Mutating a nanobody against a bacterial UspA domain-containing protein

The target is a bacterial UspA domain-containing protein: MRASRIVLAVALQRYVDFPPVALRAREVAAALARAGDSAVEVVTVEAPGALLPGLETAEEKLGRFVRGLRDQGLEAEGHLLTGRPAERIPPFVVHCGADFLVIGSHSKRNLLDVGIGATANALVRACPCPVVMVWPTREESARARELMIPAYPFIFPYG

The starting nanobody, numbered sequentially like the target: QVQLVESGGGLVQAEGSLRLSCLVSGDTFSTSSLGWYRQAPGKQREFVARINPDGRTGYADSVRGRFTISKDNSKKTLYLQMGSLQPEDTAVYYCRLYSYGFYWGQGTQVTVSS

This is the structural model for those sequences.
């Protein structure tokens, strides 16, 4: 019998520490992993222009995020990809043979209050496994906006 | 189909230098971010360095100032120049193509003796 896999997809790169929805999505993935005796594959997709001097790399930040799962006794590994989430995540899910995809955020800030964004919709359509969508509360969205790190004079961090 | 072939590892004395190479087959070399990871015995794979398509680089704190990542688009080859090597740098080194997170090469062993 093959080991069960949970893929957890979260946006981390533009925030001081971690946005609250990413932390809640991690808790959801951990609960699923405990119930299914599963490993957790954490995926974050970074826009190419996000290497900022004096800041922690996305890879190191992902490592700290994944350590939160490992500290709970779960088997977990982090995966940084670059590009567009809708293009990168479905092939990863297929190659992992994931039993669930947990999505903690999508790249459209401020659109979480108005429905399913284009990235989340594409993931639901393209992924061959059940999808658990963890949406931020209004308070979590406001906190995430406070935690965003200005990267450049450009308005959006994803290109 | 993407293949990653690491080379250039070996045995080196502390404070020495090595240059690792990674030949990348496939058509996304110049448009993808590329990086190096390493795995010491009994430890998790850890990030070493990344280079983006625009040439920006990032390094893990443990190697900053000692290692230099670079690439040659015409040869589809990623490099890691490692200087001031210490026994703690002993690991299998893997190159990585960030457009496809599931591709890993076989790695190349680096062993630093005191």
């Amino acid at each position: 019998m093959r080991a069960s896999r949970i893929v957890l997809a979260v946006a981390l790169q533009r925030y001081v520490d971690f946005p609250p929805v990413a932390l809640r999505a991690r808790e959801v993935a951990a609960a699923l992993a405990r119930a299914g005796d599963s490993a957790v594959e954490v995926v974050t997709v970074e826009a190419p222009g996000a290497l900022l001097p004096g800041l922690e790399t996305a890879e190191e930040k992902l490592g700290r995020f994944v350590r939160g799962l490992r500290d709970q006794g779960l088997e977990a590994e982090g995966h940084l990809l670059t590009g567009r989430p809708a293009e990168r995540i479905p092939p990863f899910v297929v190659h992992c043979g994931a039993d669930f995809l947990v999505i903690g955020s999508h790249s459209k800030r401020n659109l979480l209050d108005v429905g399913i964004g284009a990235t989340a919709n594409a993931l639901v359509r393209a992924c061959p496994c059940p999808v658990v969508m963890v949406w931020p509360t209004r308070e979590e969205s406001a906190r995430a906006r406070e935690l965003m790190i200005p990267a450049y004079p450009f308005i959006f961090p994803y290109g | 189909q993407v293949q990653l072939v690491e080379s250039g590892g070996g045995l080196v004395q502390a404070e020495g230098s090595l240059r690792l190479s990674c030949l990348v087959s496939g058509d996304t070399f110049s448009t993808s971010s590329l990086g190096w990871y390493r795995q010491a015995p009994g430890k998790q794979r850890e990030f070493v360095a990344r280079i983006n398509p625009d040439g920006r680089t990032g390094y893990a704190d443990s190697v900053r100032g000692r290692f230099t990542i670079s690439k040659d688009n015409s040869k589809k080859t990623l490099y890691l120049q490692m200087g001031s090597l210490q026994p703690e740098d002993t690991a299998v080194y893997y190159c990585r193509l960030y457009s496809y997170g599931f591709y890993w090469g076989q790695g190349t062993q680096v062993t630093v003796s005191s």

All structures and binding outcomes here come from computation, and none is measured.

Mutant 1. Predicted binding after Y59->T and R96->K is stronger than for the starting nanobody. In CDR2, Y59 only grazes target T57 and E60, and the smaller threonine still grazes T57. In CDR3, lysine keeps the hydrogen bond that arginine makes to the backbone of target L80. These nearly identical contacts don't explain the gain, and neither mutation can take the credit alone. The double mutant becomes the current lead.

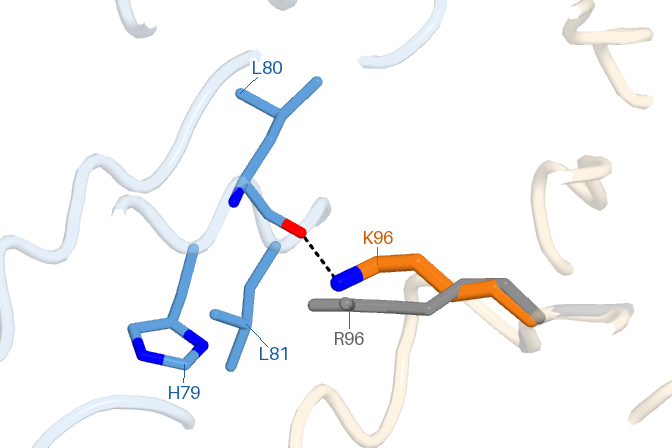
R96->K near target H79, L80 and L81, with the old side chain in gray, the new one in orange and target residues in blue. The close-ups each come from a single predicted structure, whose polar contacts are dashed; the description keeps to bonds found in a majority of the models.

Mutant 2. For the binder carrying Y98->R and S99->D, predicted association is strongly disfavored relative to the current lead. In the lead's CDR3, Y98 lies against target E59, L80 and T82, hydrogen-bonds to E59 and pairs backbone to backbone with T82. The backbone of binder S99 bonds to target R88. The mutant has no reliable placement on the target, so its contacts can't say which mutation is responsible. The pair is dropped.

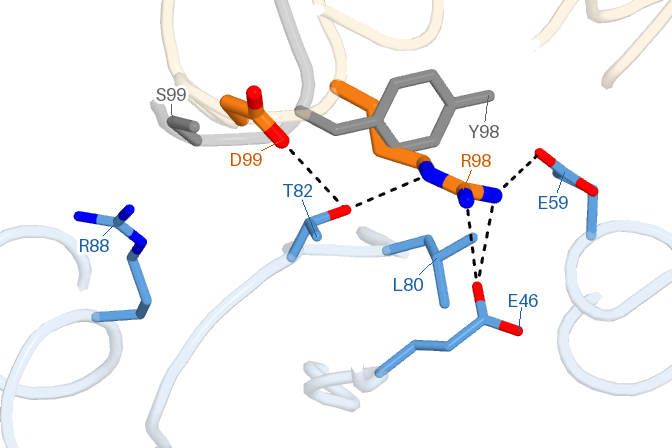
Y98->R and S99->D, with target E46, E59, L80, T82 and R88.

Mutant 3. When S33->H is introduced into the current lead, modelled binding is greatly weakened. S33 in CDR1 makes only light contact with target P48 and T82, yet with histidine there the binding arrangement becomes uncertain. A rigid ring may fit poorly in this space, though that is an inference without a trustworthy structure behind it. The lead is unchanged.

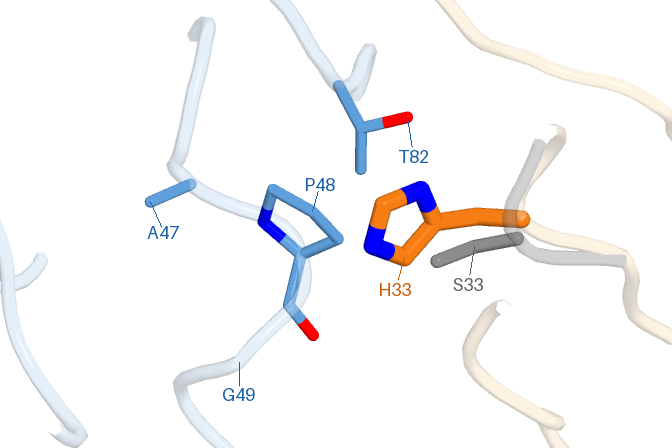
S33->H overlaid on the earlier design's pose, with target A47, P48, G49 and T82.

Mutant 4. Y98->H comes out as a predicted setback. Histidine keeps the backbone pairing with target T82, which needs no particular side chain. It loses tyrosine's hydrogen bond to target E59 and its packing against E59, L80 and T82. The shorter side chain apparently gives up those contacts with nothing to compensate, and the lead stays as it is.

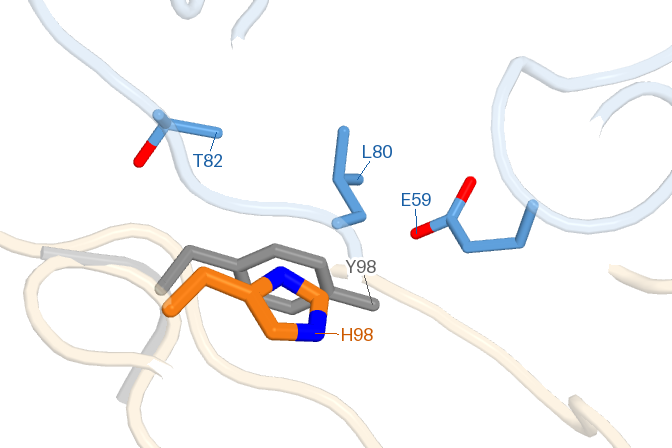
Y98->H, with target E59, L80 and T82.

Mutant 5. S99->D on its own is predicted to enhance affinity. The backbone hydrogen bond to target R88 remains, and aspartate adds a salt bridge and packing with that arginine, a natural match of opposite charges. Next door, binder Y100 gains a hydrogen bond to R88 and settles against target R88 and P91. Since S99->D helps alone, the failure of mutant 2 points to Y98->R, at least in that pairing. S99->D joins the current lead.

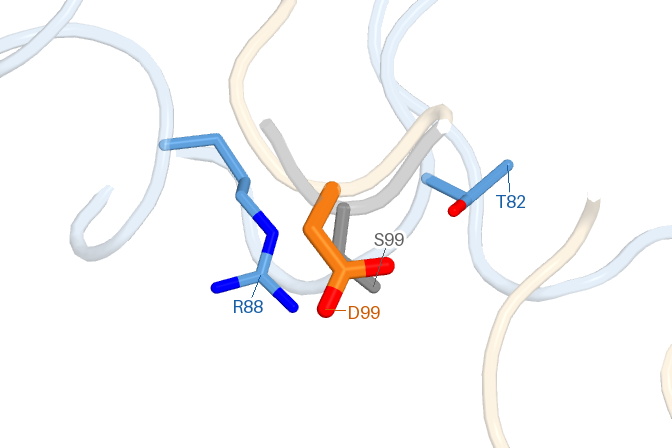
S99->D, with target T82 and R88.

Mutant 6. Computed binding after Y100->D is far weaker. Tyrosine's hydrogen bond to target R88 and its packing against R88 and P91 disappear, and aspartate merely brushes target L81 and F92. Binder P53 also loses its packing against target P48, and binder K96 its bond to the target L80 backbone. A salt bridge gained between binder R50 and target E46 doesn't make up for this. The ring's broad surface seems more useful here than another negative charge near R88, so Y100 stays.

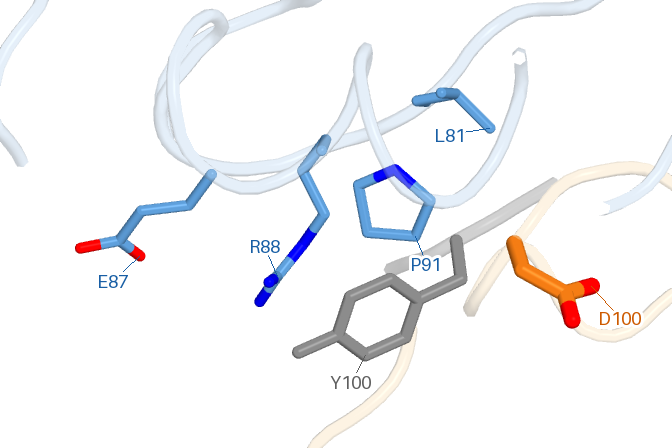
Y100->D, with target L81, E87, R88 and P91.

Mutant 7. With S33->G, association is predicted to be strongly disfavored relative to the current lead. Serine skims target P48 and T82, and glycine skims only T82. Further away, binder Y100 loses its hydrogen bond and packing with target R88, while binder R50 gains a salt bridge to target E46. Removing the side chain may loosen CDR1 and disturb CDR3 indirectly, so a residue with little contact is not necessarily free to change. The mutation is discarded.

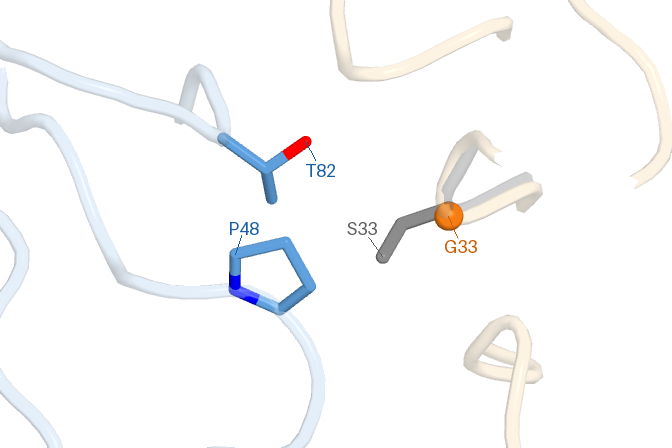
S33->G, with target P48 and T82.

Mutant 8. When S33->K and Y98->I go into the current lead together, predicted binding improves. Where serine hardly reaches the target, the long, flexible lysine hydrogen-bonds to target T82 and the L80 backbone. Isoleucine gives up tyrosine's hydrogen bonds and packing, and sits only loosely by target L80, L81 and R88. The whole nanobody shifts: its R45 backbone bonds to target R70, its A60 meets target E60, and its K96 bonds to the target G78 backbone. In exchange, binder R50 and N52 come away from target L51, and binder P53 from target P48. The smaller residue at 98 may make room for lysine at the L80 and T82 strand, but this mutant can't separate their effects. Both mutations are carried forward.

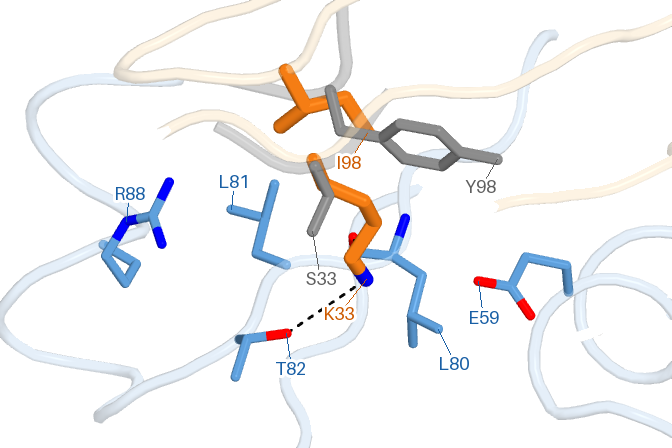
Y98->I and S33->K, with the old binder overlaid on the new pose beside target E59, L80, L81, T82 and R88.

Mutant 9. G101->T with F102->L amounts to a large predicted setback. In the current lead's CDR3, G101 lightly touches target F92 and H95. Binder F102 nestles against target E41, H79, F92 and H95, and its backbone hydrogen-bonds to H95. The mutant yields no dependable complex. Leucine may cover this ring-rich patch less well, or threonine may restrict a loop shape that glycine allows. Neither is kept.

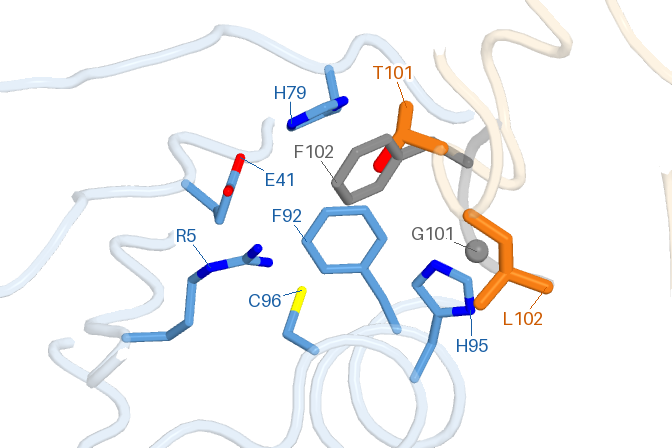
F102->L and G101->T overlaid on the earlier design's pose, with target R5, E41, H79, F92, H95 and C96.

Mutant 10. K96->R with D99->S is computed to reduce affinity sharply. Both mutations restore starting residues, but the surroundings have changed: binder K96 now hydrogen-bonds to target H79 and the G78 backbone, and binder D99 holds target R88 only through its backbone. The mutant can't be placed with confidence. Arginine's wider tip may suit the shifted interface poorly, or aspartate's charge may still matter near R88. The lead keeps K96 and D99.

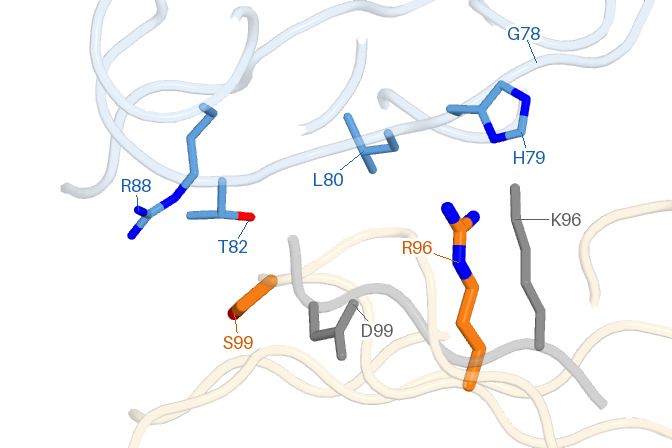
K96->R and D99->S, with target G78, H79, L80, T82 and R88.

Mutant 11. Binding after D99->T and F102->L is expected to be much weaker. In principle threonine could keep the backbone bond to target R88, but it lacks the negative charge, and leucine lacks the flat ring that lies against target H79, F92 and H95. The modelled complex is too uncertain to check either idea. Sharing F102->L with mutant 9 makes that mutation a suspect without isolating it. The lead stands.

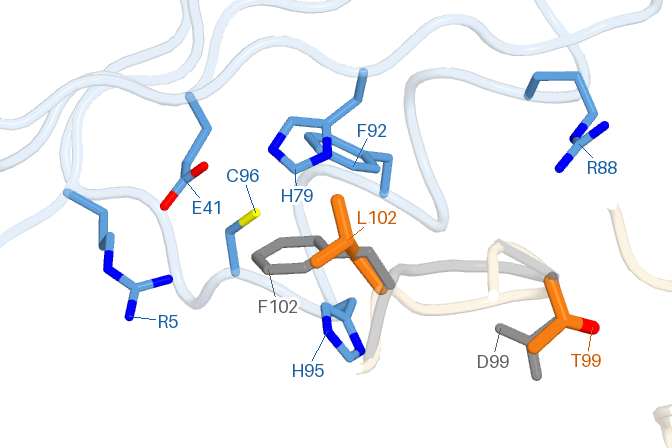
F102->L and D99->T overlaid on the earlier design's pose, with target residues including E41, H79, R88, F92 and H95.

Mutant 12. For the binder carrying Y100->K, modelled association is heavily disfavored relative to the current lead. Tyrosine rests on target P91, whereas lysine finds no consistent contact with the target. Aromatic rings often stack well against proline. With both aspartate and lysine faring badly here, loss of the ring is a likelier explanation than the sign of the charge, and Y100 is retained.

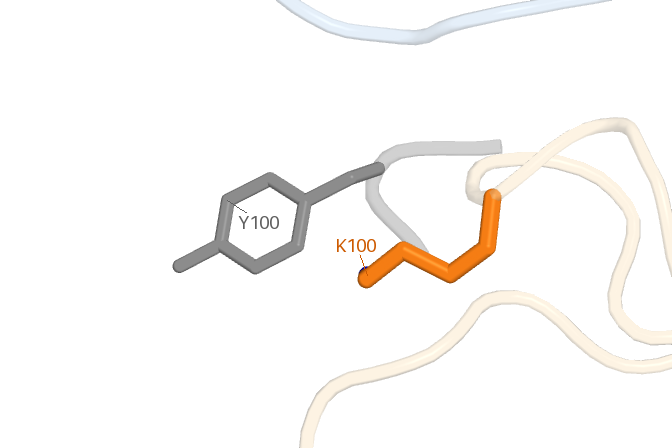
Y100->K with the old binder overlaid on the new pose, and no target residue near enough to be drawn.

Mutant 13. Introducing R50->H and F102->V into the current lead greatly weakens predicted binding. R50 in CDR2 lies against target E59 and forms a salt bridge with it, which a shorter, mostly neutral histidine is unlikely to reproduce. Valine offers much less surface than phenylalanine to the patch around target F92 and H95. No convincing binding mode emerges, so either loss or both could be responsible, and the pair is rejected.

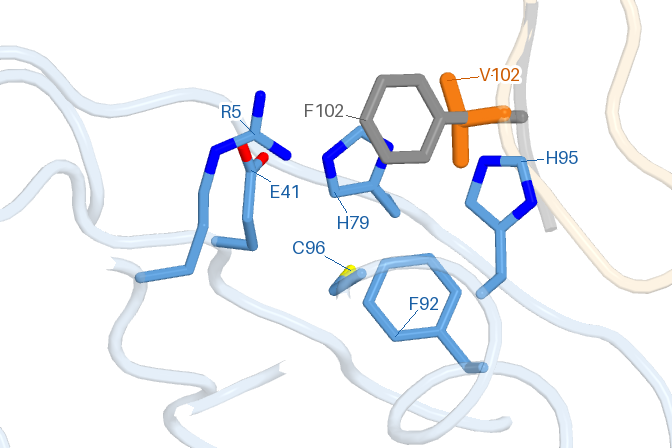
F102->V overlaid on the earlier design's pose, with target R5, E41, H79, F92, H95 and C96.

Mutant 14. The prediction for I98->W with G101->Q is a major setback. Both original residues make only glancing contact, I98 with target L80, L81 and R88, and G101 with target F92 and H95. Enlarging them leaves the nanobody without a well-defined position. Tryptophan might crowd binder K33, and glutamine might strain the loop, but the effects can't be told apart. The lead is unchanged.

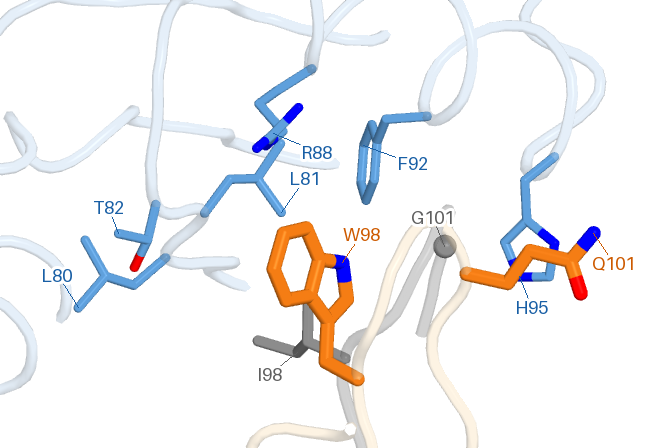
I98->W and G101->Q, with target L80, L81, T82, R88, F92 and H95.

Mutant 15. K33->T is predicted to reduce affinity. Lysine's hydrogen bonds to target T82 and the L80 backbone give way to a faint contact with T82. Threonine can donate a hydrogen bond too, but it seems too short to do so here. This single mutation shows that K33 contributes in its own right in the current lead, and it stays.

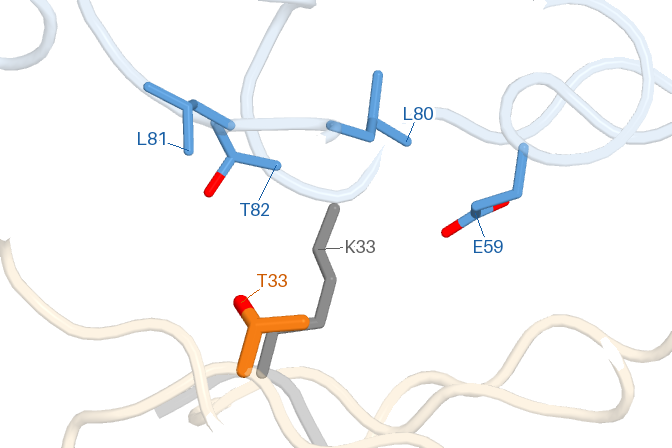
K33->T, with target E59, L80, L81 and T82.

Mutant 16. Modelled binding after K33->S and F102->Y is far weaker. Serine loses lysine's hydrogen bonds and just grazes target T82. Tyrosine still lies against target F92 and H95 and picks up P91, but it loses E41, H79 and the backbone bond to H95. Elsewhere, binder R50 gains a salt bridge to target E46, and both R50 and binder I98 meet target L80. The contacts from binder R45, A60 and K96 to target R70, E60 and G78, gained in mutant 8, are lost. Mutant 15 suggests that removing lysine explains part of the drop, while tyrosine's share is unknown. Neither mutation is kept.

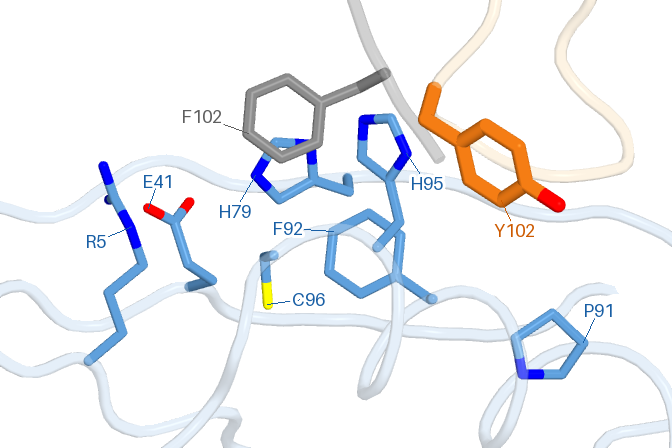
F102->Y, with target R5, E41, H79, P91, F92, H95 and C96.

The best design overall is mutant 8, which carries S33->K, Y59->T, R96->K, Y98->I and S99->D. It is predicted to bind far better than the starting nanobody, and its interface is modelled with confidence.

Its sequence is: QVQLVESGGGLVQAEGSLRLSCLVSGDTFSTSKLGWYRQAPGKQREFVARINPDGRTGTADSVRGRFTISKDNSKKTLYLQMGSLQPEDTAVYYCKLIDYGFYWGQGTQVTVSS

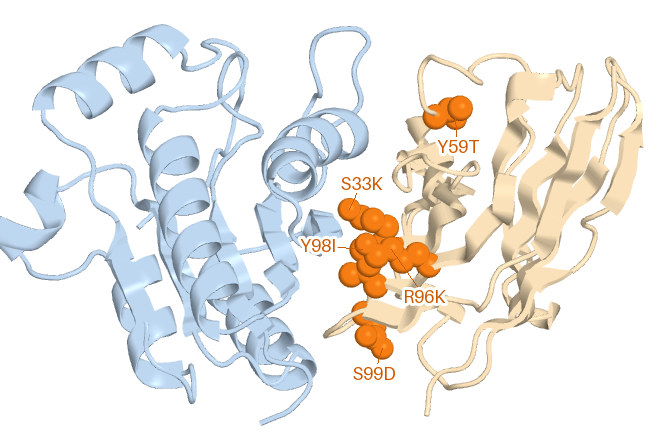
The whole final complex, with the target in pale blue, the binder in pale orange and the side chains that differ from the start as orange spheres.

Along the target strand from G78 to T82, the predictions favor long, flexible hydrogen-bond donors. Binder K33 reaches target T82 and the L80 backbone, and binder K96 reaches target H79 and the G78 backbone. The case for K33 is firmer, since position 96 is never changed alone. At binder position 98, tyrosine is preferred to histidine alongside S33, while isoleucine is supported only in combination with K33.

Along the target helix from R88 to H95, they favor an acidic residue at binder position 99 near R88, tyrosine at 100 against P91, and phenylalanine at 102 against F92, H95 and nearby E41 and H79. Binder Y103 adds packing at H95. Outside CDR3, the final model pairs binder R50 with target E59 and binder R45 with target E77 through salt bridges. Framework residues Q44, F47, A60, D61 and R64, which no mutant tests, cover target R70, T57, E59, E60 and L55.

The predictions disfavor a charged replacement for binder Y100, and histidine, glycine or threonine at position 33. Every mutant that replaces F102, enlarges G101, removes R50 or D99, or puts arginine or tryptophan at 98 also fares badly. Those mutations all come in pairs, so treat each as a risk whose individual cost is unknown.